Designing an antibody against a Nosematidae ubiquitin-like protein

How does an antibody grip a surface where exposed strand backbone, greasy side chains and charges of both signs lie close together? That was the problem posed by this site on a ubiquitin-like domain-containing protein from Nosematidae. Any polar group that a binder covers must give up water, and it needs something in return.

The target sequence was: MGDNSKINDQEKITLKIQDQDGSTLEFKVKKNVTFRKILKTFADNVHKNPNELRLTFNGKVLGLDETPDLRNMEDGDELEVFALQVGGSYIKYFFYLFFMIDFFHKTR

The starting antibody Fv was: VH: EVQLQQSGGELAKPGASVKMSCKSSGYTPTIYKDHWAKQAAGAGLEWIGYIIPDLDVIAYNAAFKGKATLAADKSSSTAYMAAAALTSEDSAVYYCARVLEDGGRYWGQGTTLTVSS VL: DVLMTQAPLTLPVSLGDQASISCRSSQAVVTSNGENYLEWYLQKPGQSPALLIYKASNRQSGVPDRFSGSGSGTDFTLKISRVEAEDLGVYYCFQSFKLPHTFGGGTKLEIK

The two are predicted to dock like this:
Amino acid sequence: MGDNSKINDQEKITLKIQDQDGSTLEFKVKKNVTFRKILKTFADNVHKNPNELRLTFNGKVLGLDETPDLRNMEDGDELEVFALQVGGSYIKYFFYLFFMIDFFHKTR
Amino acid sequence: EVQLQQSGGELAKPGASVKMSCKSSGYTPTIYKDHWAKQAAGAGLEWIGYIIPDLDVIAYNAAFKGKATLAADKSSSTAYMAAAALTSEDSAVYYCARVLEDGGRYWGQGTTLTVSS
Amino acid sequence: DVLMTQAPLTLPVSLGDQASISCRSSQAVVTSNGENYLEWYLQKPGQSPALLIYKASNRQSGVPDRFSGSGSGTDFTLKISRVEAEDLGVYYCFQSFKLPHTFGGGTKLEIK
Repeated sequence: MGDNSKINDQEKITLKIQDQDGSTLEFKVKKNVTFRKILKTFADNVHKNPNELRLTFNGKVLGLDETPDLRNMEDGDELEVFALQVGGSYIKYFFYLFFMIDFFHKTR
Repeated sequence: EVQLQQSGGELAKPGASVKMSCKSSGYTPTIYKDHWAKQAAGAGLEWIGYIIPDLDVIAYNAAFKGKATLAADKSSSTAYMAAAALTSEDSAVYYCARVLEDGGRYWGQGTTLTVSS
Repeated sequence: DVLMTQAPLTLPVSLGDQASISCRSSQAVVTSNGENYLEWYLQKPGQSPALLIYKASNRQSGVPDRFSGSGSGTDFTLKISRVEAEDLGVYYCFQSFKLPHTFGGGTKLEIK
């Protein structure tokens, strides 16, 4: 296992993030920022609830505790935001993984 | 209390680029957005985009994607808009406006761009 | 994009008249908790636009109480109870709810 020399104060990258409505924001972020923080900032700027949104990169859903480093993202990469919708694969996937599983683990 | 001073008018040839500035003075206590808008002669207002300097976030109107580039320098309290590949359709007055979190809205005086053929 | 449609395009008045300007959006510009991201601006001849009304009904500081905004969702109205000479110019509605943000086409308030 190689120990990289220190990560210097490198380097924000620009990520272009677009939702289903065509709203586009450009984020200049460090590669160790979480997608949770990115998604929350996006949602606030488009007046949406971040819990109802998901980020994707190249068609794959990003984990909210993951980072651009983990996904080997580079400057200019494009991400998409989409909302939960009835009958859509995104709603079924998110509902199952995040809401229903969590709901079952709480004794409600 | 916030005042926005925009750079002077520009005369450009087709195909050129220009960069205009919007310098603020006065106290700005919170996070803000610097918006840009276009008003061609005899026409209404068209929103170009905004920048949030403290968050490094930019929004563009798709109609200006590739035409306009927004930037800001927090240390000089100056916002910038560059426009490239100019045509006569880019001739207009360009406004900057600062929008504060508390609802305050402050407009610059406008920068007139004339693109002569 | 959210299309903002103003009516009328030109509104001739006598000083002292009541004036009413309509703005309709092609999509709702209201949050789930009822906030309308709808603004009204006045652009006087030769000047930059100036904010009159924000969040559909709140007057900006320094704006006279003869200006009032109303409406919600997609249908908004600006009223001027007694038009004064300083009120002449072009009025724009503006939505800041969805990207891209969009202006209405303008209503020119002018003397008959």

The structures and binding changes here are all computed predictions, and none was measured. HC and LC mark the antibody's heavy and light chains, each numbered sequentially.

At the start, CDR-H2 lay along a target strand. HC Asp56 and HC Ile58 made backbone-to-backbone hydrogen bonds with target Lys28 and Glu26, HC Val57 rested on target Leu25 and Phe27, and HC Tyr50 hydrogen-bonded to Asn45 in the target's helix. LC Tyr37 and LC Phe97 lay against target His47, LC Leu99 covered target Ser23 and Leu25, and LC Lys98 formed a salt bridge with target Asp21.

1. HC Asp56Asn, in CDR-H2, was predicted to improve binding. The aspartate had formed a salt bridge with target Lys12. Asparagine gave that up but kept the backbone hydrogen bond and the packing with target Lys28. An exposed salt bridge is often worth little, and a neutral amide of the same size may have been cheaper to take partly out of water. This mutant became the best design so far.

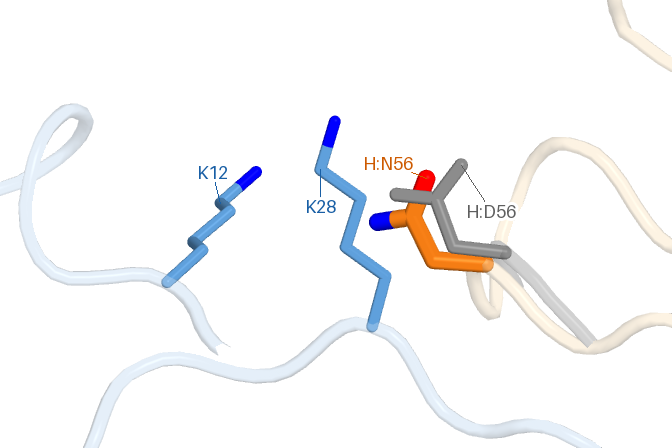
HC Asp56Asn is shown with the old side chain in gray, the new one in orange, and target Lys12 and Lys28 in blue. Here and below, any dashes link polar atoms that lie close in one sampled model; a bond that most other predictions lack is treated as absent in the text.

2. With LC Ser96Asn and LC Phe97Ser, both in CDR-L3, predicted binding was much weaker than for the best design so far. The serine had only grazed target His47, while the phenylalanine lay against it. The mutant could not be placed reliably on the target, so its contacts were unknown. Losing an aromatic partner for the histidine was a plausible cause, but neither swap was isolated.

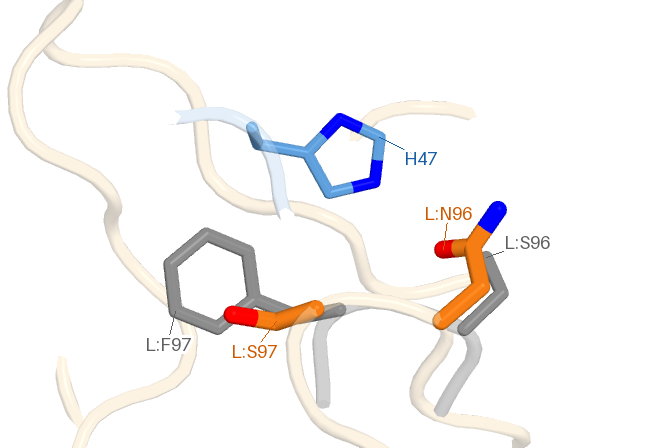
LC Ser96Asn and LC Phe97Ser are shown beside target His47.

3. HC Ala59Val in CDR-H2, together with LC Leu99Trp in CDR-L3, greatly reduced predicted binding. The alanine had lightly touched target Thr24 and Leu25, and the leucine had covered target Ser23 and Leu25. No dependable arrangement of the complex emerged. Both swaps added bulk beside the same strand, so either may have crowded it.

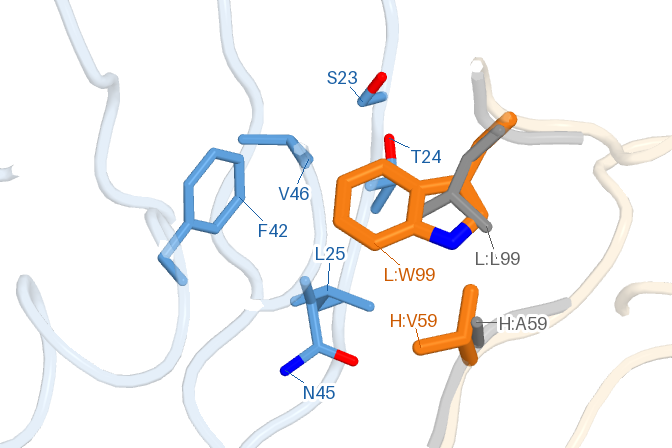
HC Ala59Val and LC Leu99Trp are laid onto the earlier design's pose, near target residues including Ser23, Thr24 and Leu25.

4. For HC Ala59Ser with LC Phe97Thr, predicted affinity was far lower. One swap added a hydroxyl beside target Thr24 and Leu25, and the other removed the ring that had met target His47. The mutant's position on the target was uncertain, and the two effects could not be separated.

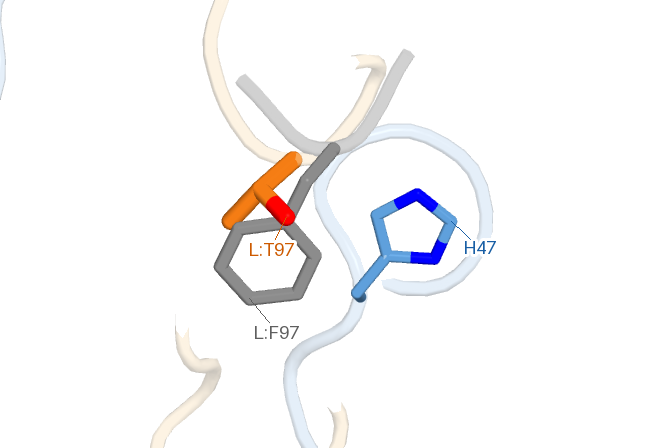
LC Phe97Thr is shown with target His47.

5. HC Tyr50His and HC Ile52Asn, both in CDR-H2, made the modelled interaction much weaker. Histidine only brushed target Asn45, where tyrosine had made a hydrogen bond, and the new asparagine touched target Thr41 as faintly as isoleucine had touched Asn45. Elsewhere, HC Lys33, Asp54 and Leu55 gained contacts with target Asn45, Lys37 and Phe27, respectively. Meanwhile HC Tyr60 lost its packing with target Glu26, LC Leu99 its packing with target Ser23, and LC Lys98 its salt bridge. The pattern suggested that the antibody had shifted to a poorer fit.

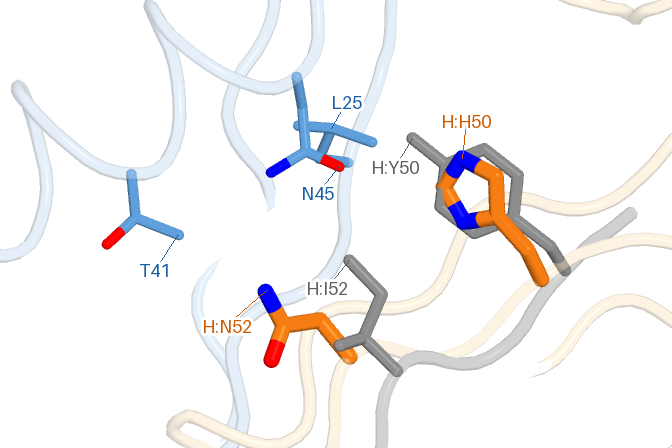
HC Tyr50His and HC Ile52Asn appear with target Leu25, Thr41 and Asn45.

6. LC Leu99Gln left predicted binding about unchanged. Glutamine still lay against target Ser23, and it traded the packing with target Leu25 for a hydrogen bond to the backbone of target Thr24. HC Lys33 gained a hydrogen bond to target Asn45, while LC Lys98 lost its salt bridge. The gains and losses apparently balanced, and the swap was not adopted.

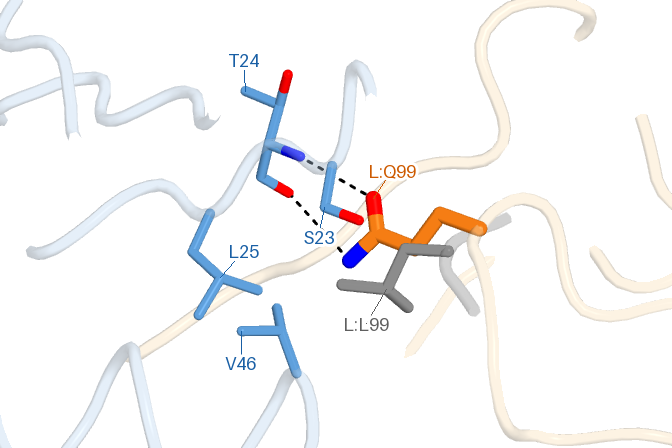
LC Leu99Gln is shown among target Ser23, Thr24, Leu25 and Val46.

7. HC Ala59Thr was predicted to impair binding severely. Alanine had just reached target Thr24 and Leu25, and with threonine there was no trustworthy placement of the antibody. This residue sat directly beside the backbone pairing, where a larger, branched side chain may not have fitted. A light contact does not always mean there is room to spare.

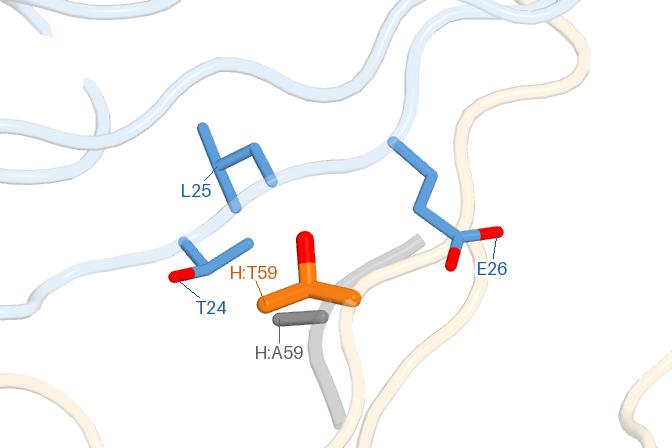
HC Ala59Thr is laid onto the earlier design's pose beside target Thr24, Leu25 and Glu26.

8. Predicted binding fell sharply with HC Tyr50Pro and LC Tyr37Phe. The first swap removed the side chain that had hydrogen-bonded to target Asn45. The second, in CDR-L1, took the hydroxyl off a ring lying against target His47. The complex was too uncertain for new contacts to be read. Proline, which also constrains the backbone, was the more drastic change, but its share of the loss was unknown.

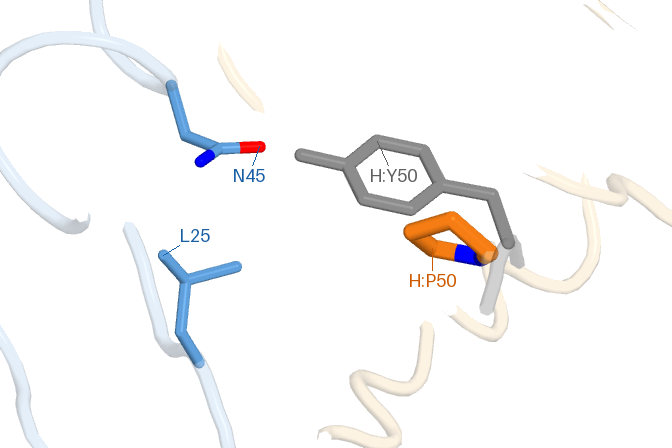
HC Tyr50Pro is superimposed on the earlier design's pose, with target Leu25 and Asn45.

9. HC Tyr50Arg gave much lower predicted affinity. Arginine still hydrogen-bonded to target Asn45, so that bond alone was evidently not enough. HC Asp54 gained a salt bridge with target Lys37, and HC Leu55 engaged target Phe27 and Lys28, but the LC lost its salt bridge to target Asp21 and its packing with Ser23. A large aromatic ring here may have helped seat both chains in a way that a flexible, charged side chain could not.

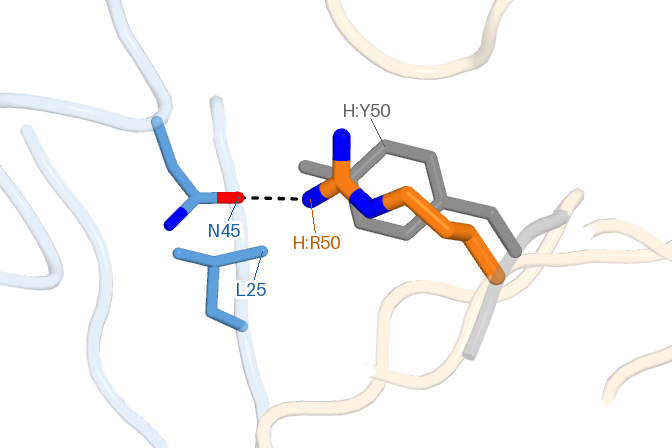
HC Tyr50Arg is shown near target Leu25 and Asn45.

10. With LC Leu99Pro, the modelled interaction got far weaker. Proline stayed against target Leu25 but no longer covered Ser23. HC Lys33 gained a hydrogen bond to target Asn45, and LC Thr31 and the backbone of LC Phe97 made new contacts with target His47. Those gains did not compensate, perhaps because the Ser23 contact mattered more or because proline strained the loop.

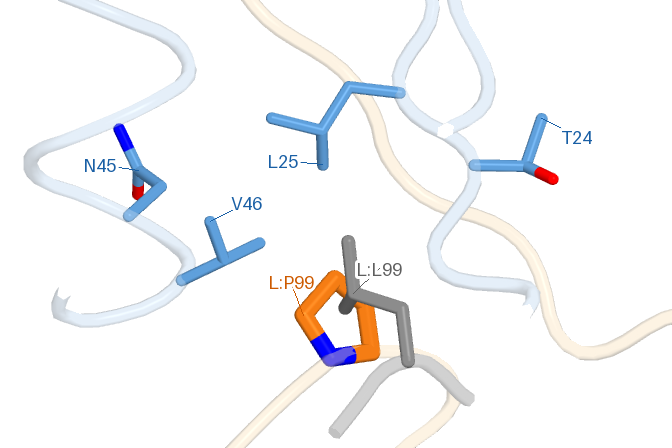
LC Leu99Pro is shown with the old binder laid onto the new pose, near target Thr24, Leu25, Asn45 and Val46.

11. LC Leu99Glu greatly weakened predicted binding. Leucine had lain over target Ser23 and Leu25, whereas the glutamate mutant found no well-defined position. The useful comparison was glutamine, which has nearly the same shape and had been tolerated. That pointed to the negative charge, which would be costly to bury beside a leucine and backbone carbonyls.

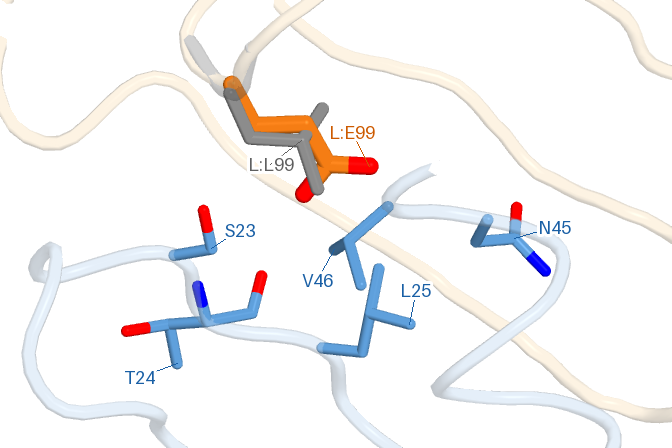
LC Leu99Glu is laid onto the earlier design's pose among target Ser23, Thr24, Leu25, Asn45 and Val46.

12. Combining HC Lys33Asn in CDR-H1 with LC Leu99Phe was predicted to impair binding heavily. The lysine had been in marginal contact with target Asn45, and the leucine had covered target Ser23 and Leu25. The mutant's contacts could not be assigned with confidence. A rigid ring may have been too bulky against the strand, although shortening the lysine could also have contributed.

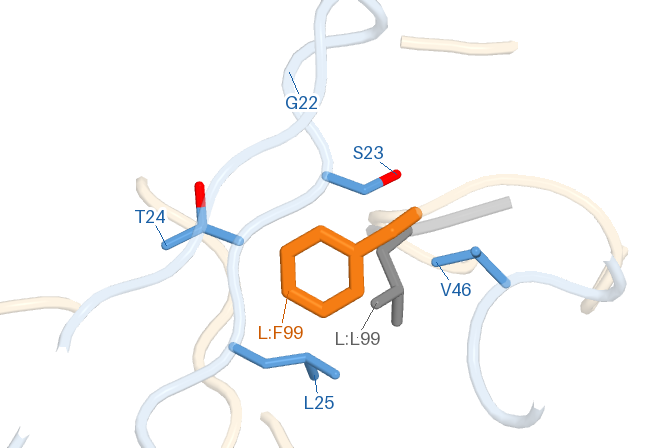
LC Leu99Phe is overlaid on the earlier design's pose, with target Gly22, Ser23, Thr24, Leu25 and Val46.

13. For LC Tyr37Arg, predicted binding was far weaker. The tyrosine had rested against target His47, and the mutant yielded no reliable complex. Because this swap came alone, it gave more direct support to the idea that the histidine was better served by a neutral aromatic neighbour than by a positive one.

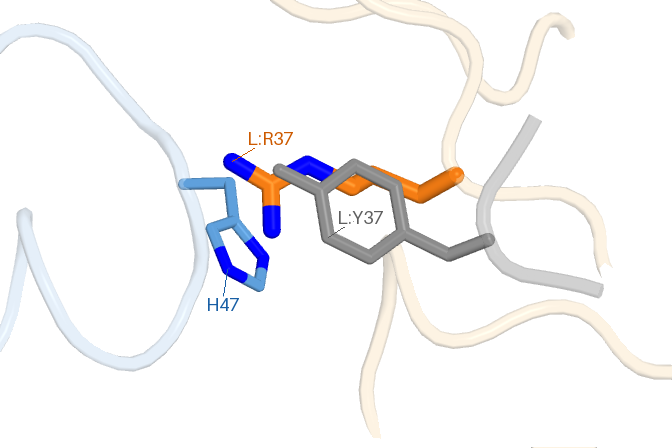
LC Tyr37Arg appears beside target His47.

14. HC Lys33Ser with HC Ile58Val lowered predicted affinity by a wide margin. The lysine had skimmed target Asn45, and the isoleucine, in CDR-H2, had paired its backbone with target Glu26. Where the mutant sat was unclear. Valine can make the same backbone bond in principle, so the old contacts did not readily explain so large a loss.

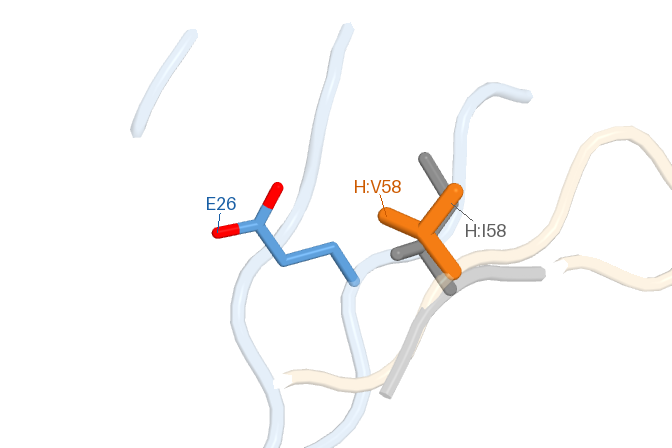
HC Ile58Val is laid onto the earlier design's pose next to target Glu26.

15. HC Leu55Ile, in CDR-H2, reduced predicted binding. Leucine had grazed target Thr41, and isoleucine grazed both Thr41 and Lys28, while HC Lys33 gained a hydrogen bond to target Asn45. These contacts did not account for the result. Branching closer to the backbone may have suited the loop less well.

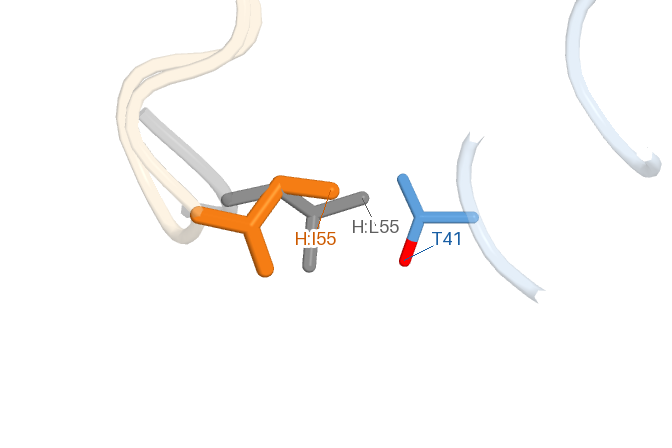
HC Leu55Ile is shown with target Thr41.

16. HC Asn56Ser made the modelled interaction much weaker. Serine kept the backbone pairing and packing with target Lys28 and added a hydrogen bond to that residue's backbone, while HC Leu55 settled against target Thr41. The loss had no clear source in the contacts, a reminder that an extra hydrogen bond need not be a net gain. The best design so far still carried only HC Asp56Asn.

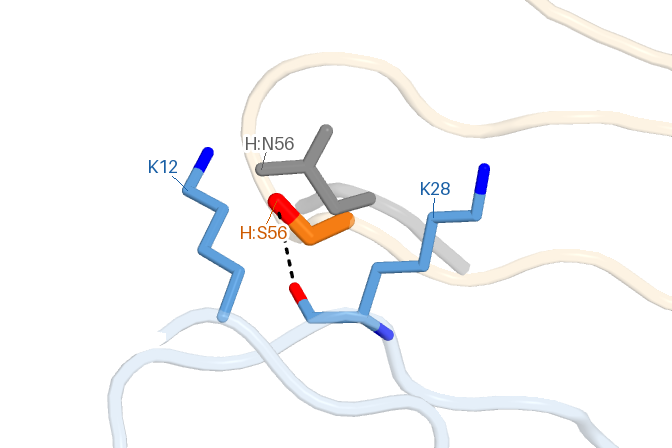
HC Asn56Ser appears with target Lys12 and Lys28.

17. With HC Ile58Phe and LC Leu99Gln, predicted binding was much stronger. Phenylalanine kept the backbone hydrogen bond with target Glu26 and now also lay against that residue. Glutamine again touched target Ser23 and bonded to the backbone of Thr24. HC Lys33 replaced HC Tyr50 as the hydrogen-bond partner of target Asn45, and the LC Lys98 salt bridge was lost. Since the glutamine swap alone had made little difference, the gain probably came from the ring covering the glutamate's carbon stem, perhaps helped by the glutamine. Both swaps were carried forward.

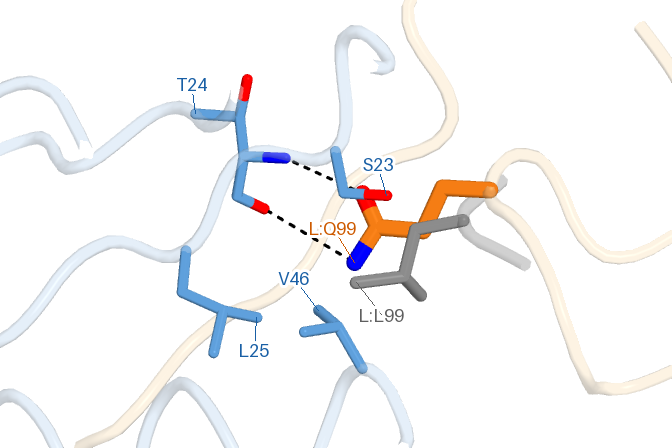
LC Leu99Gln is shown beside target Ser23, Thr24, Leu25 and Val46.

18. HC Tyr50Trp, with HC Val99Glu in CDR-H3, gave higher predicted affinity than the best design so far. The tyrosine had by now been resting on target Leu25, and the broader tryptophan reached both Leu25 and Asn45, spanning strand and helix. HC position 99 made no persistent target contact as either valine or glutamate. The added packing offered an explanation, but an indirect effect of the glutamate could not be excluded. Both swaps were kept.

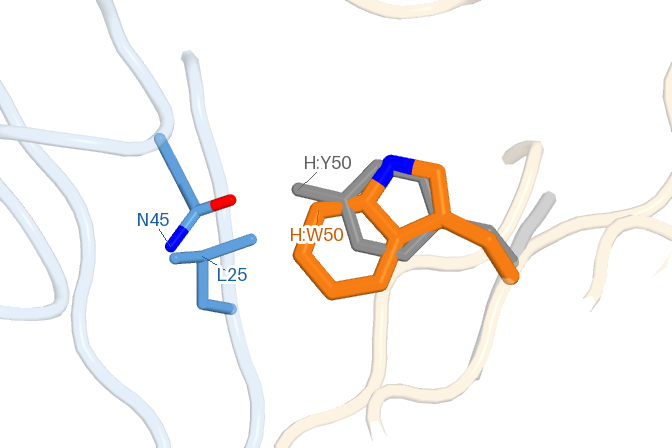
HC Tyr50Trp is shown with target Leu25 and Asn45.

That mutant was the best design overall, carrying HC Tyr50Trp, Asp56Asn, Ile58Phe and Val99Glu, together with LC Leu99Gln. Its predicted binding was far stronger than at the start, and its interface was modelled with confidence.

Its sequence was: VH: EVQLQQSGGELAKPGASVKMSCKSSGYTPTIYKDHWAKQAAGAGLEWIGWIIPDLNVFAYNAAFKGKATLAADKSSSTAYMAAAALTSEDSAVYYCARELEDGGRYWGQGTTLTVSS VL: DVLMTQAPLTLPVSLGDQASISCRSSQAVVTSNGENYLEWYLQKPGQSPALLIYKASNRQSGVPDRFSGSGSGTDFTLKISRVEAEDLGVYYCFQSFKQPHTFGGGTKLEIK

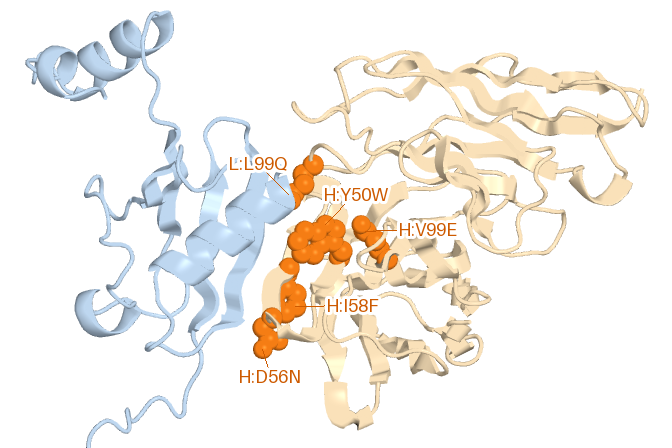
The whole final complex is shown with the target in pale blue, the binder in pale orange, and the side chains that differ from the start as orange spheres.

So what did this target want from a binder? The predictions favored a CDR-H2 whose backbone paired with target Glu26 and Lys28, with asparagine at HC 56, phenylalanine at HC 58, and HC Val57 over target Leu25 and Phe27. In the framework, HC Tyr60 and HC Lys65 also met target Glu26, although the lysine lay near the like charge of target Lys16. The predictions further favored a large aromatic at HC 50, with HC Lys33 hydrogen-bonding to target Asn45, and aromatic rings at LC 37 and LC 97 around target His47. LC 99 accepted a medium-sized, uncharged side chain, either leucine or glutamine.

The single swaps argued against arginine at HC 50 or LC 37, glutamate or proline at LC 99, isoleucine at HC 55, serine at HC 56, and threonine in place of the small alanine at HC 59. Bulky rings at LC 99 and small polar residues at LC 97 also looked unfavorable, though they were seen only in paired swaps. Overall, the predictions favored backbone pairing surrounded by well-fitted neutral side chains, and the starting salt bridges to target Lys12 and Asp21 appeared dispensable.